# Mutations in a minibinder against a phage tail protein

The target was a phage tail protein from Pseudomonadota, with this sequence: MDNEKRITLDDVTYVMTPANAATAWAALKKAGRLLNGVELSQDHKAGTSRAIGAILSNLGDPAVTDIENLVFGHINVAPAVGNPFRLQDKLNEHFNAHRGHMMPLLMQGASYQFGDFFAGGMAALGQLFPNLTQLVTPPTP

The starting minibinder had this sequence: VKEAERTVMDLAYAILIANLIFNGFSHFAAMLKHTDPEKYKRAMKVVDKLRDVLDEFNRMYRKAQRELRRLEREAARNS

Modelled complex:
């Protein structure tokens, strides 16, 4: 991953830096709990509705907050006017003025922080999302 | 208004999670294409299903955002 990622939304620049790798890995592993009860069956036409319902029912898990805190905790804001600041130091104040930035930052921040873990291939995915790796394993006779 | 805000945020988090999983599994599948074509076929079925889930969450999210803006306009009708 790059040592820094810059994202400009409107006239505000956000500077993302790498989280501690062990902390990021732990947060990503916890995301696997959000797949509890999710069935992406190898049978055709497994219900997309069932998967949606299962993911939504799992959102109360603190893993969601851990991902959010990880992403926002590694963003510095360079406003159009004034001195740079750490996003988490002024989180509510900043997003009250820039509500439309919140979701794009979460999406791009998660991609930046976690993207390289997926380069580990089958071994990494087996630890992160064991429920999904079972779907590509040949059935046992 | 408060419940509608929760719904929008829940769907935003659902999209975040689904997108992480989709990107991770897509990368995994791409590594199999030339090394294990049978496993690649099975992995791509999972990728396609994750894409369907992600697409539906995005539709739900856009609908929830429109509803929130409608309720905010009603709440702001007079100060």
């Amino acid at each position: 991953m790059d040592n820094e990622k810059r994202i400009t939304l409107d006239d505000v620049t956000y500077v993302m830096t790498p989280a501690n790798a062990a902390t990021a890995w732990a947060a990503l592993k916890k995301a696997g709990r959000l797949l509890n009860g999710v069935e992406l069956s190898q049978d055709h036409k497994a219900g997309t509705s069932r998967a949606i319902g299962a993911i939504l029912s799992n959102l109360g898990d603190p893993a969601v907050t851990d991902i959010e805190n990880l992403v926002f905790g590694h963003i510095n804001v360079a406003p159009a006017v004034g001195n740079p600041f750490r996003l988490q130091d002024k989180l509510n104040e900043h997003f009250n003025a820039h509500r439309g930035h919140m979701m794009p930052l979460l999406m791009q921040g998660a991609s930046y922080q976690f993207g390289d873990f997926f380069a580990g291939g089958m071994a990494a995915l087996g630890q992160l999302f064991p429920n999904l790796t079972q779907l590509v394993t040949p059935p046992t006779p | 208004v408060k419940e509608a805000e929760r719904t929008v945020m829940d769907l935003a988090y659902a999209i975040l999670i689904a997108n992480l999983i989709f990107n991770g599994f897509s990368h995994f599948a791409a590594m199999l294409k030339h090394t294990d074509p049978e496993k690649y076929k099975r992995a791509m079925k999972v990728v396609d299903k994750l894409r369907d889930v992600l697409d539906e969450f995005n539709r739900m999210y856009r609908k929830a955002q429109r509803e929130l803006r409608r309720l905010e306009r009603e709440a702001a009708r007079n100060s």

The structures here were computed rather than measured, so please take every effect on binding as a prediction.

1. With Ala12Gly installed, the design was predicted to be an equivalent binder. Ala12, in the binder's first helix, had rested against target Met103, and glycine only grazed it. Nearby, binder Tyr13 picked up target Leu59 and Met103, and binder Leu16 reached target Leu106, which may have made up for the missing methyl group. The starting design remained the template, meaning the best design so far and the basis for the next variant.

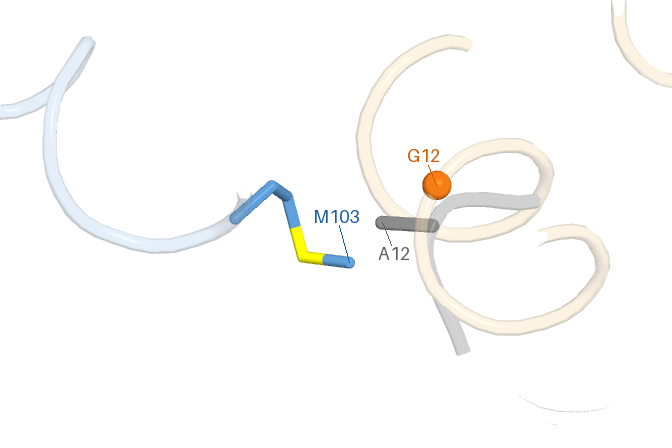
Ala12Gly beside target Met103, with the old side chain in gray, the new one in orange and the target in blue. Here and below, any dashes link polar atoms that lie close in one sampled model; the text follows the consensus of the predictions, so the two can differ.

2. When Lys39Trp was modeled, the complex with the target was destabilized. Lys39, in the binder's second helix, had lain against target Val136. With tryptophan there, the binder could not be placed reliably, so we had no new contacts to interpret. Perhaps a rigid, bulky ring could not fit where a flexible chain had. The template kept its lysine.

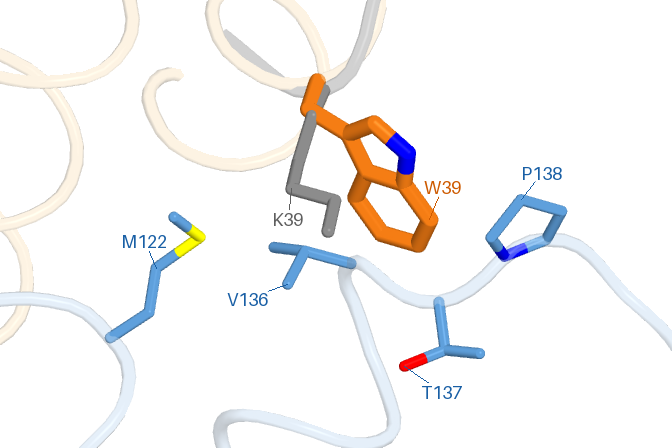
Lys39Trp superimposed on the template's pose, with target Met122, Val136, Thr137 and Pro138.

3. For Phe28Leu, the computed call was far better binding. In the first helix, Phe28 had met target Met122, Leu125 and Val136. Leucine held on to those and added Gly121. Around it, binder Phe25 gained target Phe129 and Thr133, and binder Ala43 reached target Val136. The smaller, still hydrophobic side chain plausibly let this whole region settle closer to the target. This variant became the template.

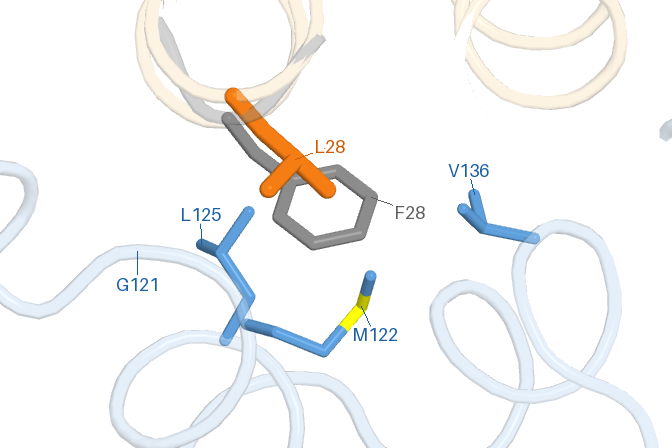
Phe28Leu among target Gly121, Met122, Leu125 and Val136.

4. The Leu50Arg variant's predicted affinity sank far below the template's. Leu50, in the second helix, had made a hydrophobic contact with target Leu40, whereas the arginine variant gave no trustworthy arrangement of the complex. A reasonable guess was that a long, charged side chain cost too much to bury in such nonpolar surroundings. Leucine stayed.

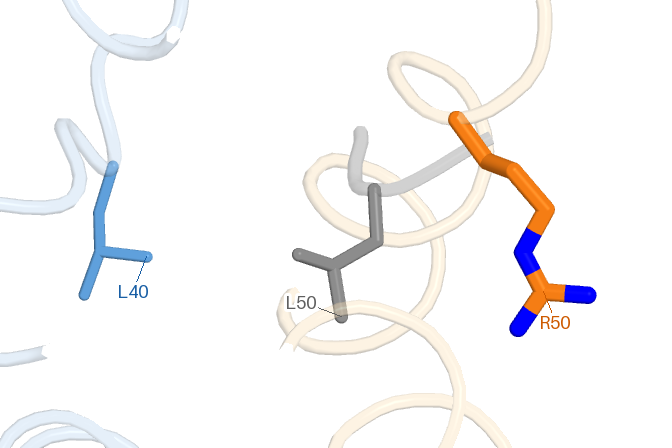
Leu50Arg next to target Leu40.

5. With Val53Gln, predicted binding went down. Val53, in the second helix, had lightly brushed target Thr48, Ala51, Ile52 and Ile55. Glutamine pressed more firmly on Ile52, and binder Ile21 and Tyr61 gained target Leu132 and Met103, respectively. But binder Ile17, Ile21 and Lys49 lost their respective packing with target Leu34, Leu35 and Leu40. The longer, polar side chain may have nudged the binder off those leucines, and it was not kept.

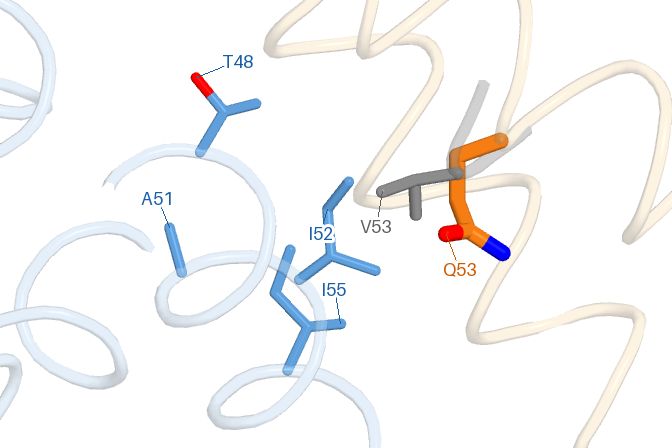
Val53Gln facing target Thr48, Ala51, Ile52 and Ile55.

6. Computed for Lys49Phe: tighter binding to the target. This second-helix lysine had leaned on target Leu40 and hydrogen-bonded to the backbone of target Gln42. Phenylalanine gave up that bond and spread across target Val38, Leu40 and Ala51, a nonpolar patch that presumably suited a ring better than a charge. Binder Val46 also gained target Leu132, binder Leu50 switched from target Leu40 to Leu132, and binder Asp52 formed a hydrogen bond with target His44. The template now carried Phe28Leu+Lys49Phe.

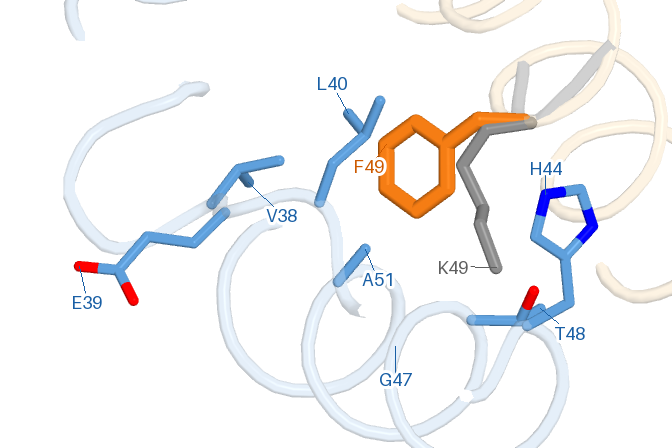
Lys49Phe with target Val38, Glu39, Leu40, His44, Gly47, Thr48 and Ala51.

7. With Asn23Asp in place, the design was expected to bind about as well as the template. Asn23, in the first helix, had only skimmed target Phe118, and aspartate did likewise. The two have nearly the same shape, and so slight a contact apparently made the added charge unimportant. The template was unchanged.

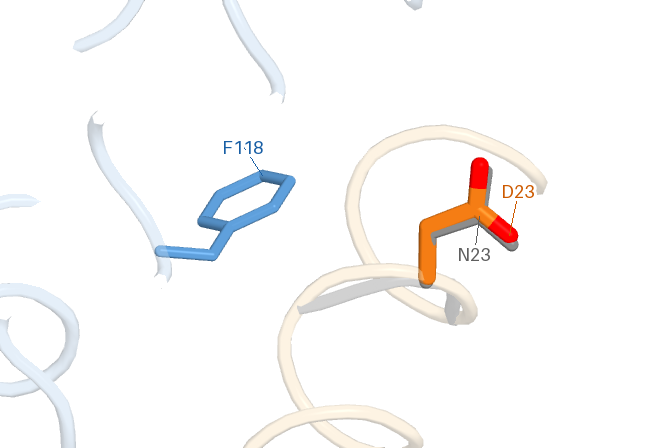
Asn23Asp near target Phe118.

8. When Leu28His was modeled, the complex was severely destabilized. At this first-helix position, histidine retained target Met122 and Leu125 but lost leucine's contacts with Gly121 and Val136. Binder Met31 also came away from target Gly121, and binder Leu32 from target Met122. Taken with the earlier phenylalanine, this suggested that the site preferred an aliphatic side chain to a ring, and that a polar ring suited it poorly. Leu28 was retained.

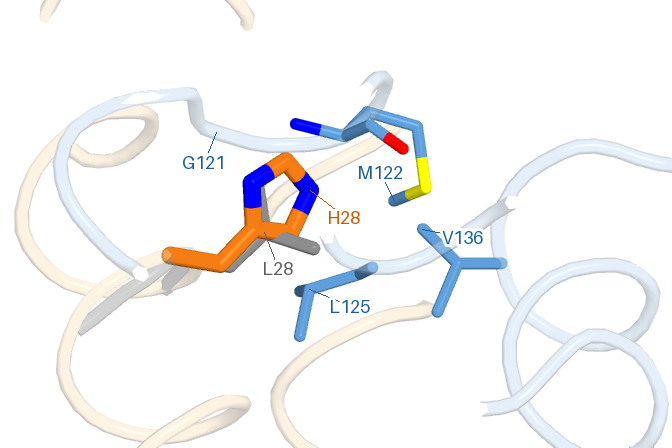
Leu28His among target Gly121, Met122, Leu125 and Val136.

9. For Arg42Lys, the predicted call was no real difference. Arg42, in the second helix, had stretched along target Val136 and Pro138, while lysine kept only Val136. Both offer a long hydrocarbon stem with a positive tip, and the contact with Pro138 seemed to count for little. Arginine stayed in the template.

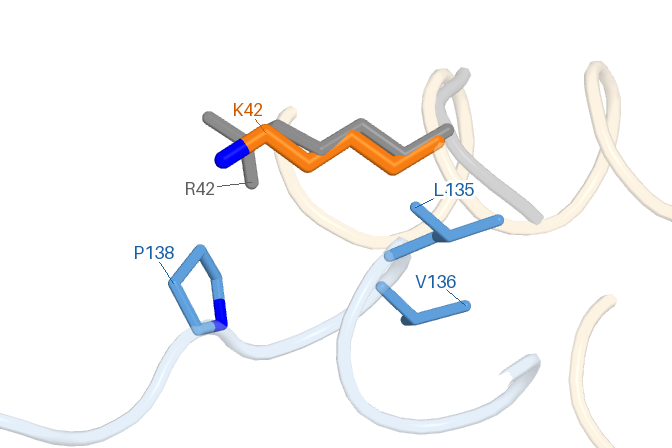
Arg42Lys alongside target Leu135, Val136 and Pro138.

10. The His27Tyr variant's modeled affinity stayed about level with the template's. His27, in the first helix, had sat against target Phe118, and the larger tyrosine covered Ala119 as well. Notice that the extra contact brought no clear benefit, and the contacts alone did not say why. The mutation was not carried forward.

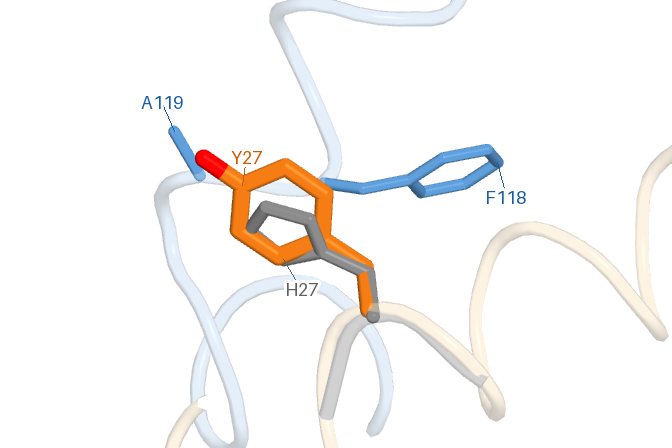
His27Tyr against target Phe118 and Ala119.

11. With Asp48Asn, computed binding stayed put. Asp48, in the second helix, had been just within reach of target His44, and asparagine made no lasting contact with the target. This position probably lay at the solvent-exposed rim, where the negative charge contributed little. The template kept aspartate.

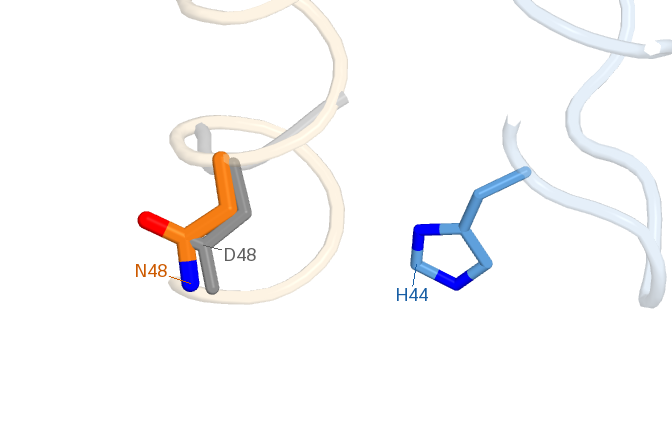
Asp48Asn near target His44.

12. The calculation for Phe57Ile gave weaker binding to the target. From the second helix, Phe57 had spanned target Ile52, Ile55 and Leu56, but isoleucine reached only Ile52. Binder Leu50 also lost target Leu132. New contacts from binder Leu11 to target Leu56 and from binder Tyr13 to target Leu59 did not compensate. Being hydrophobic was apparently not enough without the ring's reach, and phenylalanine remained.

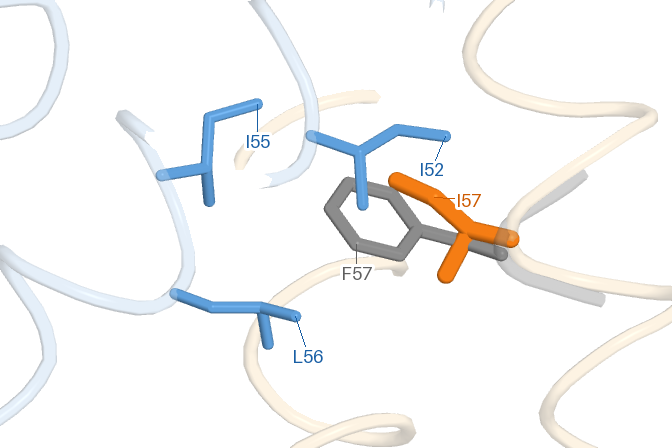
Phe57Ile facing target Ile52, Ile55 and Leu56.

13. With Ile21Pro installed, the design was predicted to be a superior binder. Ile21, in the first helix, had engaged target Leu35 and Phe129, and proline kept both while adding Leu132. Binder Ile17, Asn23 and His27 gained target Ile55, Phe118 and Ala119, respectively, although binder Leu32 lost target Met122 and binder Leu50 loosened from target Leu132. Proline usually disrupts a helix because it lacks a backbone amide hydrogen, but here a small bend may have fitted the helix to the target. The template became Ile21Pro+Phe28Leu+Lys49Phe.

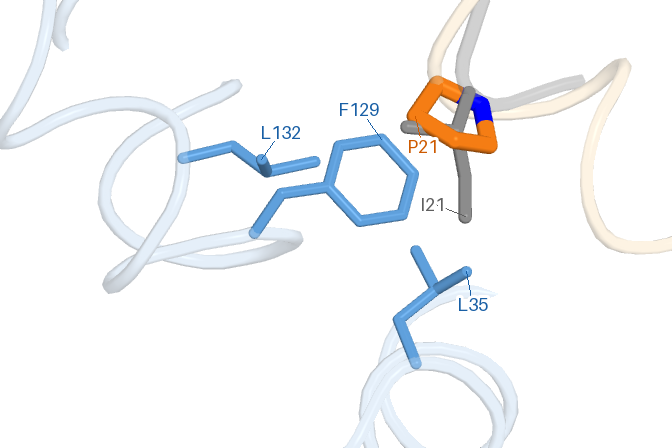
Ile21Pro among target Leu35, Phe129 and Leu132.

14. When Leu50Phe was modeled, the stability of the complex was essentially unaffected. By now this second-helix leucine only brushed target Leu132. Phenylalanine made full contact with Leu132 and Val38, and binder Phe49 gained target Thr48. However, binder Pro21 and Val46 lost target Leu132, and binder Leu16 lost target Leu106. The ring seemed mostly to redistribute hydrophobic packing, and the template stood.

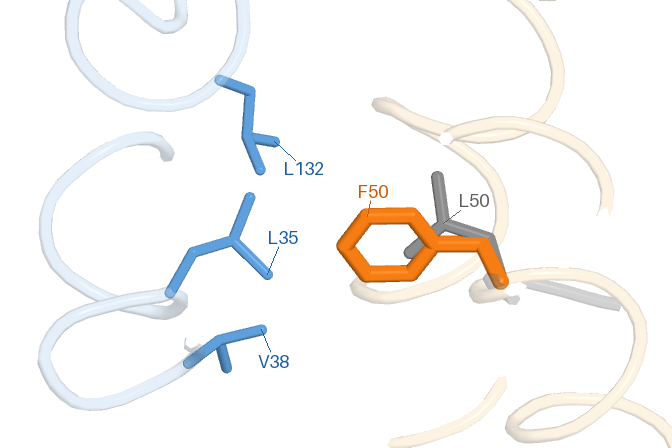
Leu50Phe with target Leu35, Val38 and Leu132.

15. For Phe57Trp, the computed call was far worse binding. Tryptophan still met target Ile52 and Ile55 from the second helix, but it missed Leu56. Binder Ile17 also lost target Ile55, and binder Phe49 lost target Glu39. Both a smaller and a larger hydrophobic residue had now fared worse here, which suggested a site closely matched to phenylalanine's size and shape. Phe57 stayed.

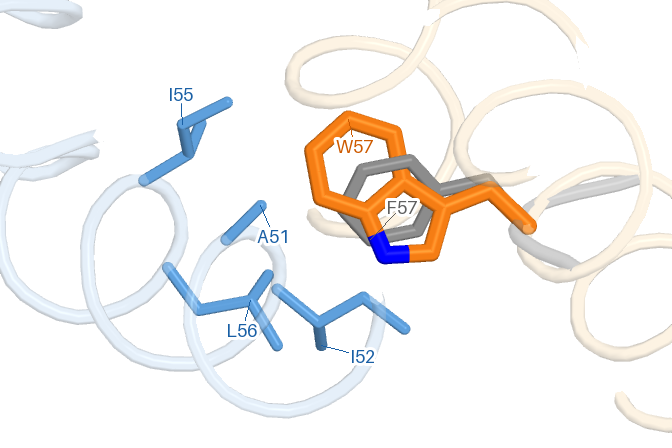
Phe57Trp facing target Ala51, Ile52, Ile55 and Leu56.

16. The Glu72Gln variant's expected affinity was roughly even with the template's. Glu72, late in the second helix, had made a glancing contact with target Arg99, and glutamine found no steady partner. Binder Asp52 lost its hydrogen bond and packing with target His44, and binder Leu16 lost target Leu106. None of these interactions appeared decisive, and the mutation was set aside.

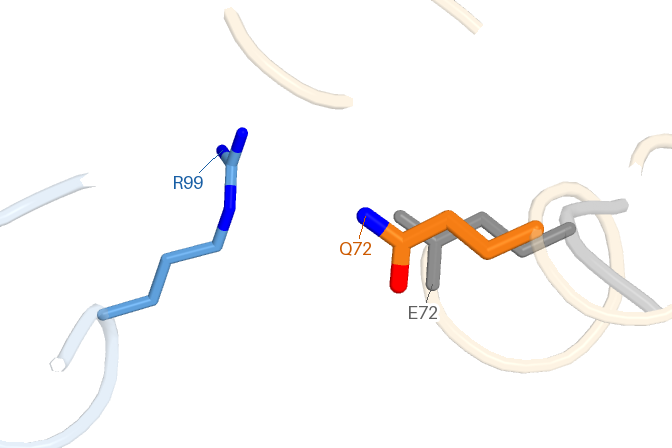
Glu72Gln near target Arg99.

17. With Ile17Val, predicted binding held steady. Valine is a carbon smaller, yet from the first helix it preserved isoleucine's contacts with target Leu34, Leu35 and Ile55. Binder Tyr13 gained target Leu59, while binder Leu16 lost target Leu106. Either branched side chain seemed adequate for this greasy patch, and the template kept isoleucine.

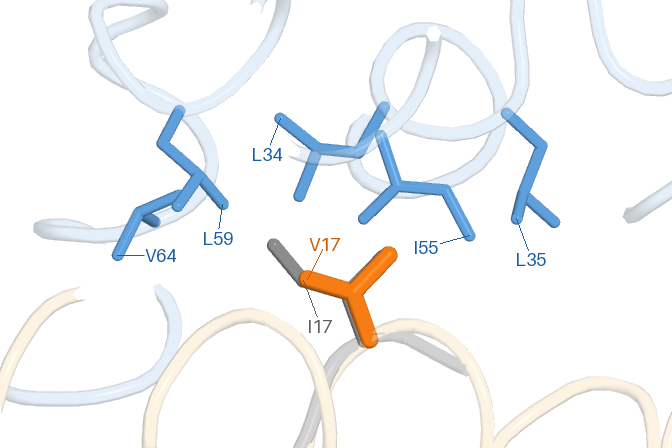
Ile17Val among target Leu34, Leu35, Ile55, Leu59 and Val64.

18. Computed for Leu16Met: essentially unaltered binding. Leu16, in the first helix, had nestled against target Leu106 and Met107. Methionine kept Leu106 and traded Met107 for Ile67 and Ala110. Meanwhile, binder Pro21, His27 and Asp52 lost packing with target Leu132, Ala119 and His44, respectively. The flexible side chain probably found a different but comparable fit, and it was not adopted.

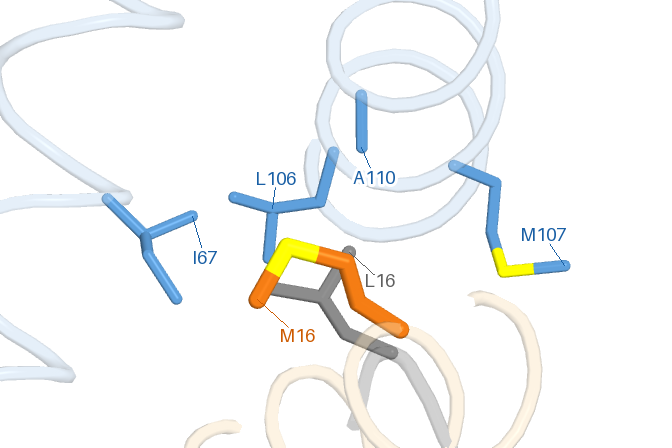
Leu16Met with target Ile67, Leu106, Met107 and Ala110.

19. With His27Leu in place, the design was modeled as an equivalent binder. In this template, the first-helix histidine touched target Phe118 and Ala119, whereas leucine held only Phe118. Since tyrosine had also made little difference, the position seemed to need neither a ring nor a polar group. Histidine remained.

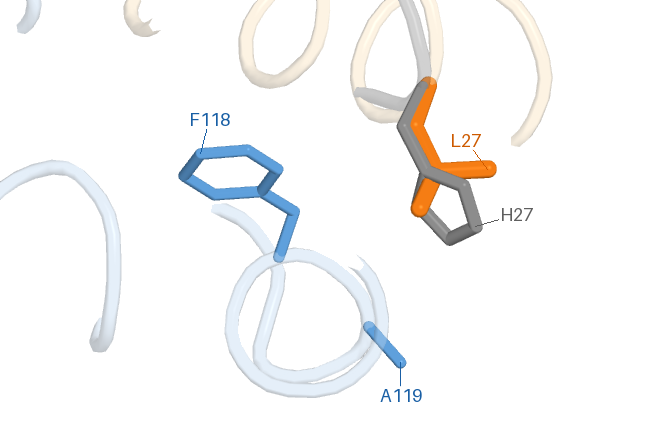
His27Leu against target Phe118 and Ala119.

The best design overall was variant 13, carrying Ile21Pro+Phe28Leu+Lys49Phe. It was predicted to bind far better than the start, and its interface was modeled with confidence. Its sequence was: VKEAERTVMDLAYAILIANLPFNGFSHLAAMLKHTDPEKYKRAMKVVDFLRDVLDEFNRMYRKAQRELRRLEREAARNS

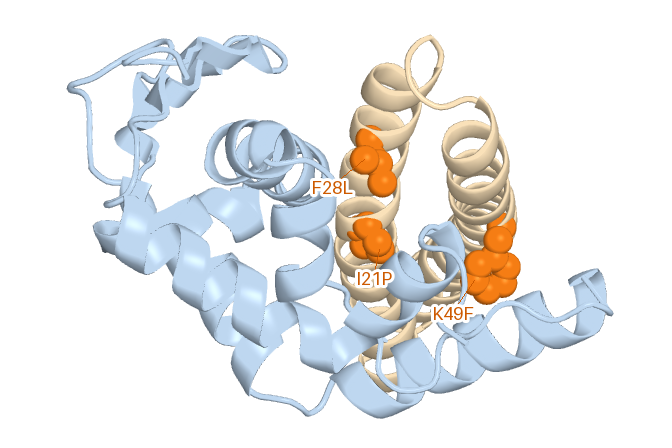
The whole final complex, with the target in pale blue, the binder in pale orange, and binder Pro21, Leu28 and Phe49 as orange spheres.

So what did this target want from a binder? The predictions favored a broad, mostly hydrophobic face built from both helices. Along the first, binder Leu16, Ile17, Leu20 and Phe25 covered nonpolar target residues including Leu106, Leu35, Phe114 and Phe129. Polar links accompanied them, with binder Tyr13 hydrogen-bonded to target Glu68 and binder Glu5 in a salt bridge with target Arg99, although neither position was mutated.

The clearest predicted preferences were for leucine at binder position 28, against target Met122, Leu125 and Val136, and proline at 21, against target Leu35, Phe129 and Leu132. On the second helix, they were for phenylalanine at 49, over target Val38, Leu40 and Ala51, and phenylalanine at 57, across target Ile52, Ile55 and Leu56. Binder positions 16, 17 and 50 each accepted another hydrophobic residue, and the mutations tried at 12, 23, 27, 42, 48 and 72 mattered little.

The predictions disfavored polar or charged side chains at binder positions 28, 50 and 53, tryptophan at 39, and either shrinking or enlarging the side chain at 57. Throughout, they favored nonpolar side chains that fitted their sites, and extra bulk or an extra contact was no guarantee of a gain.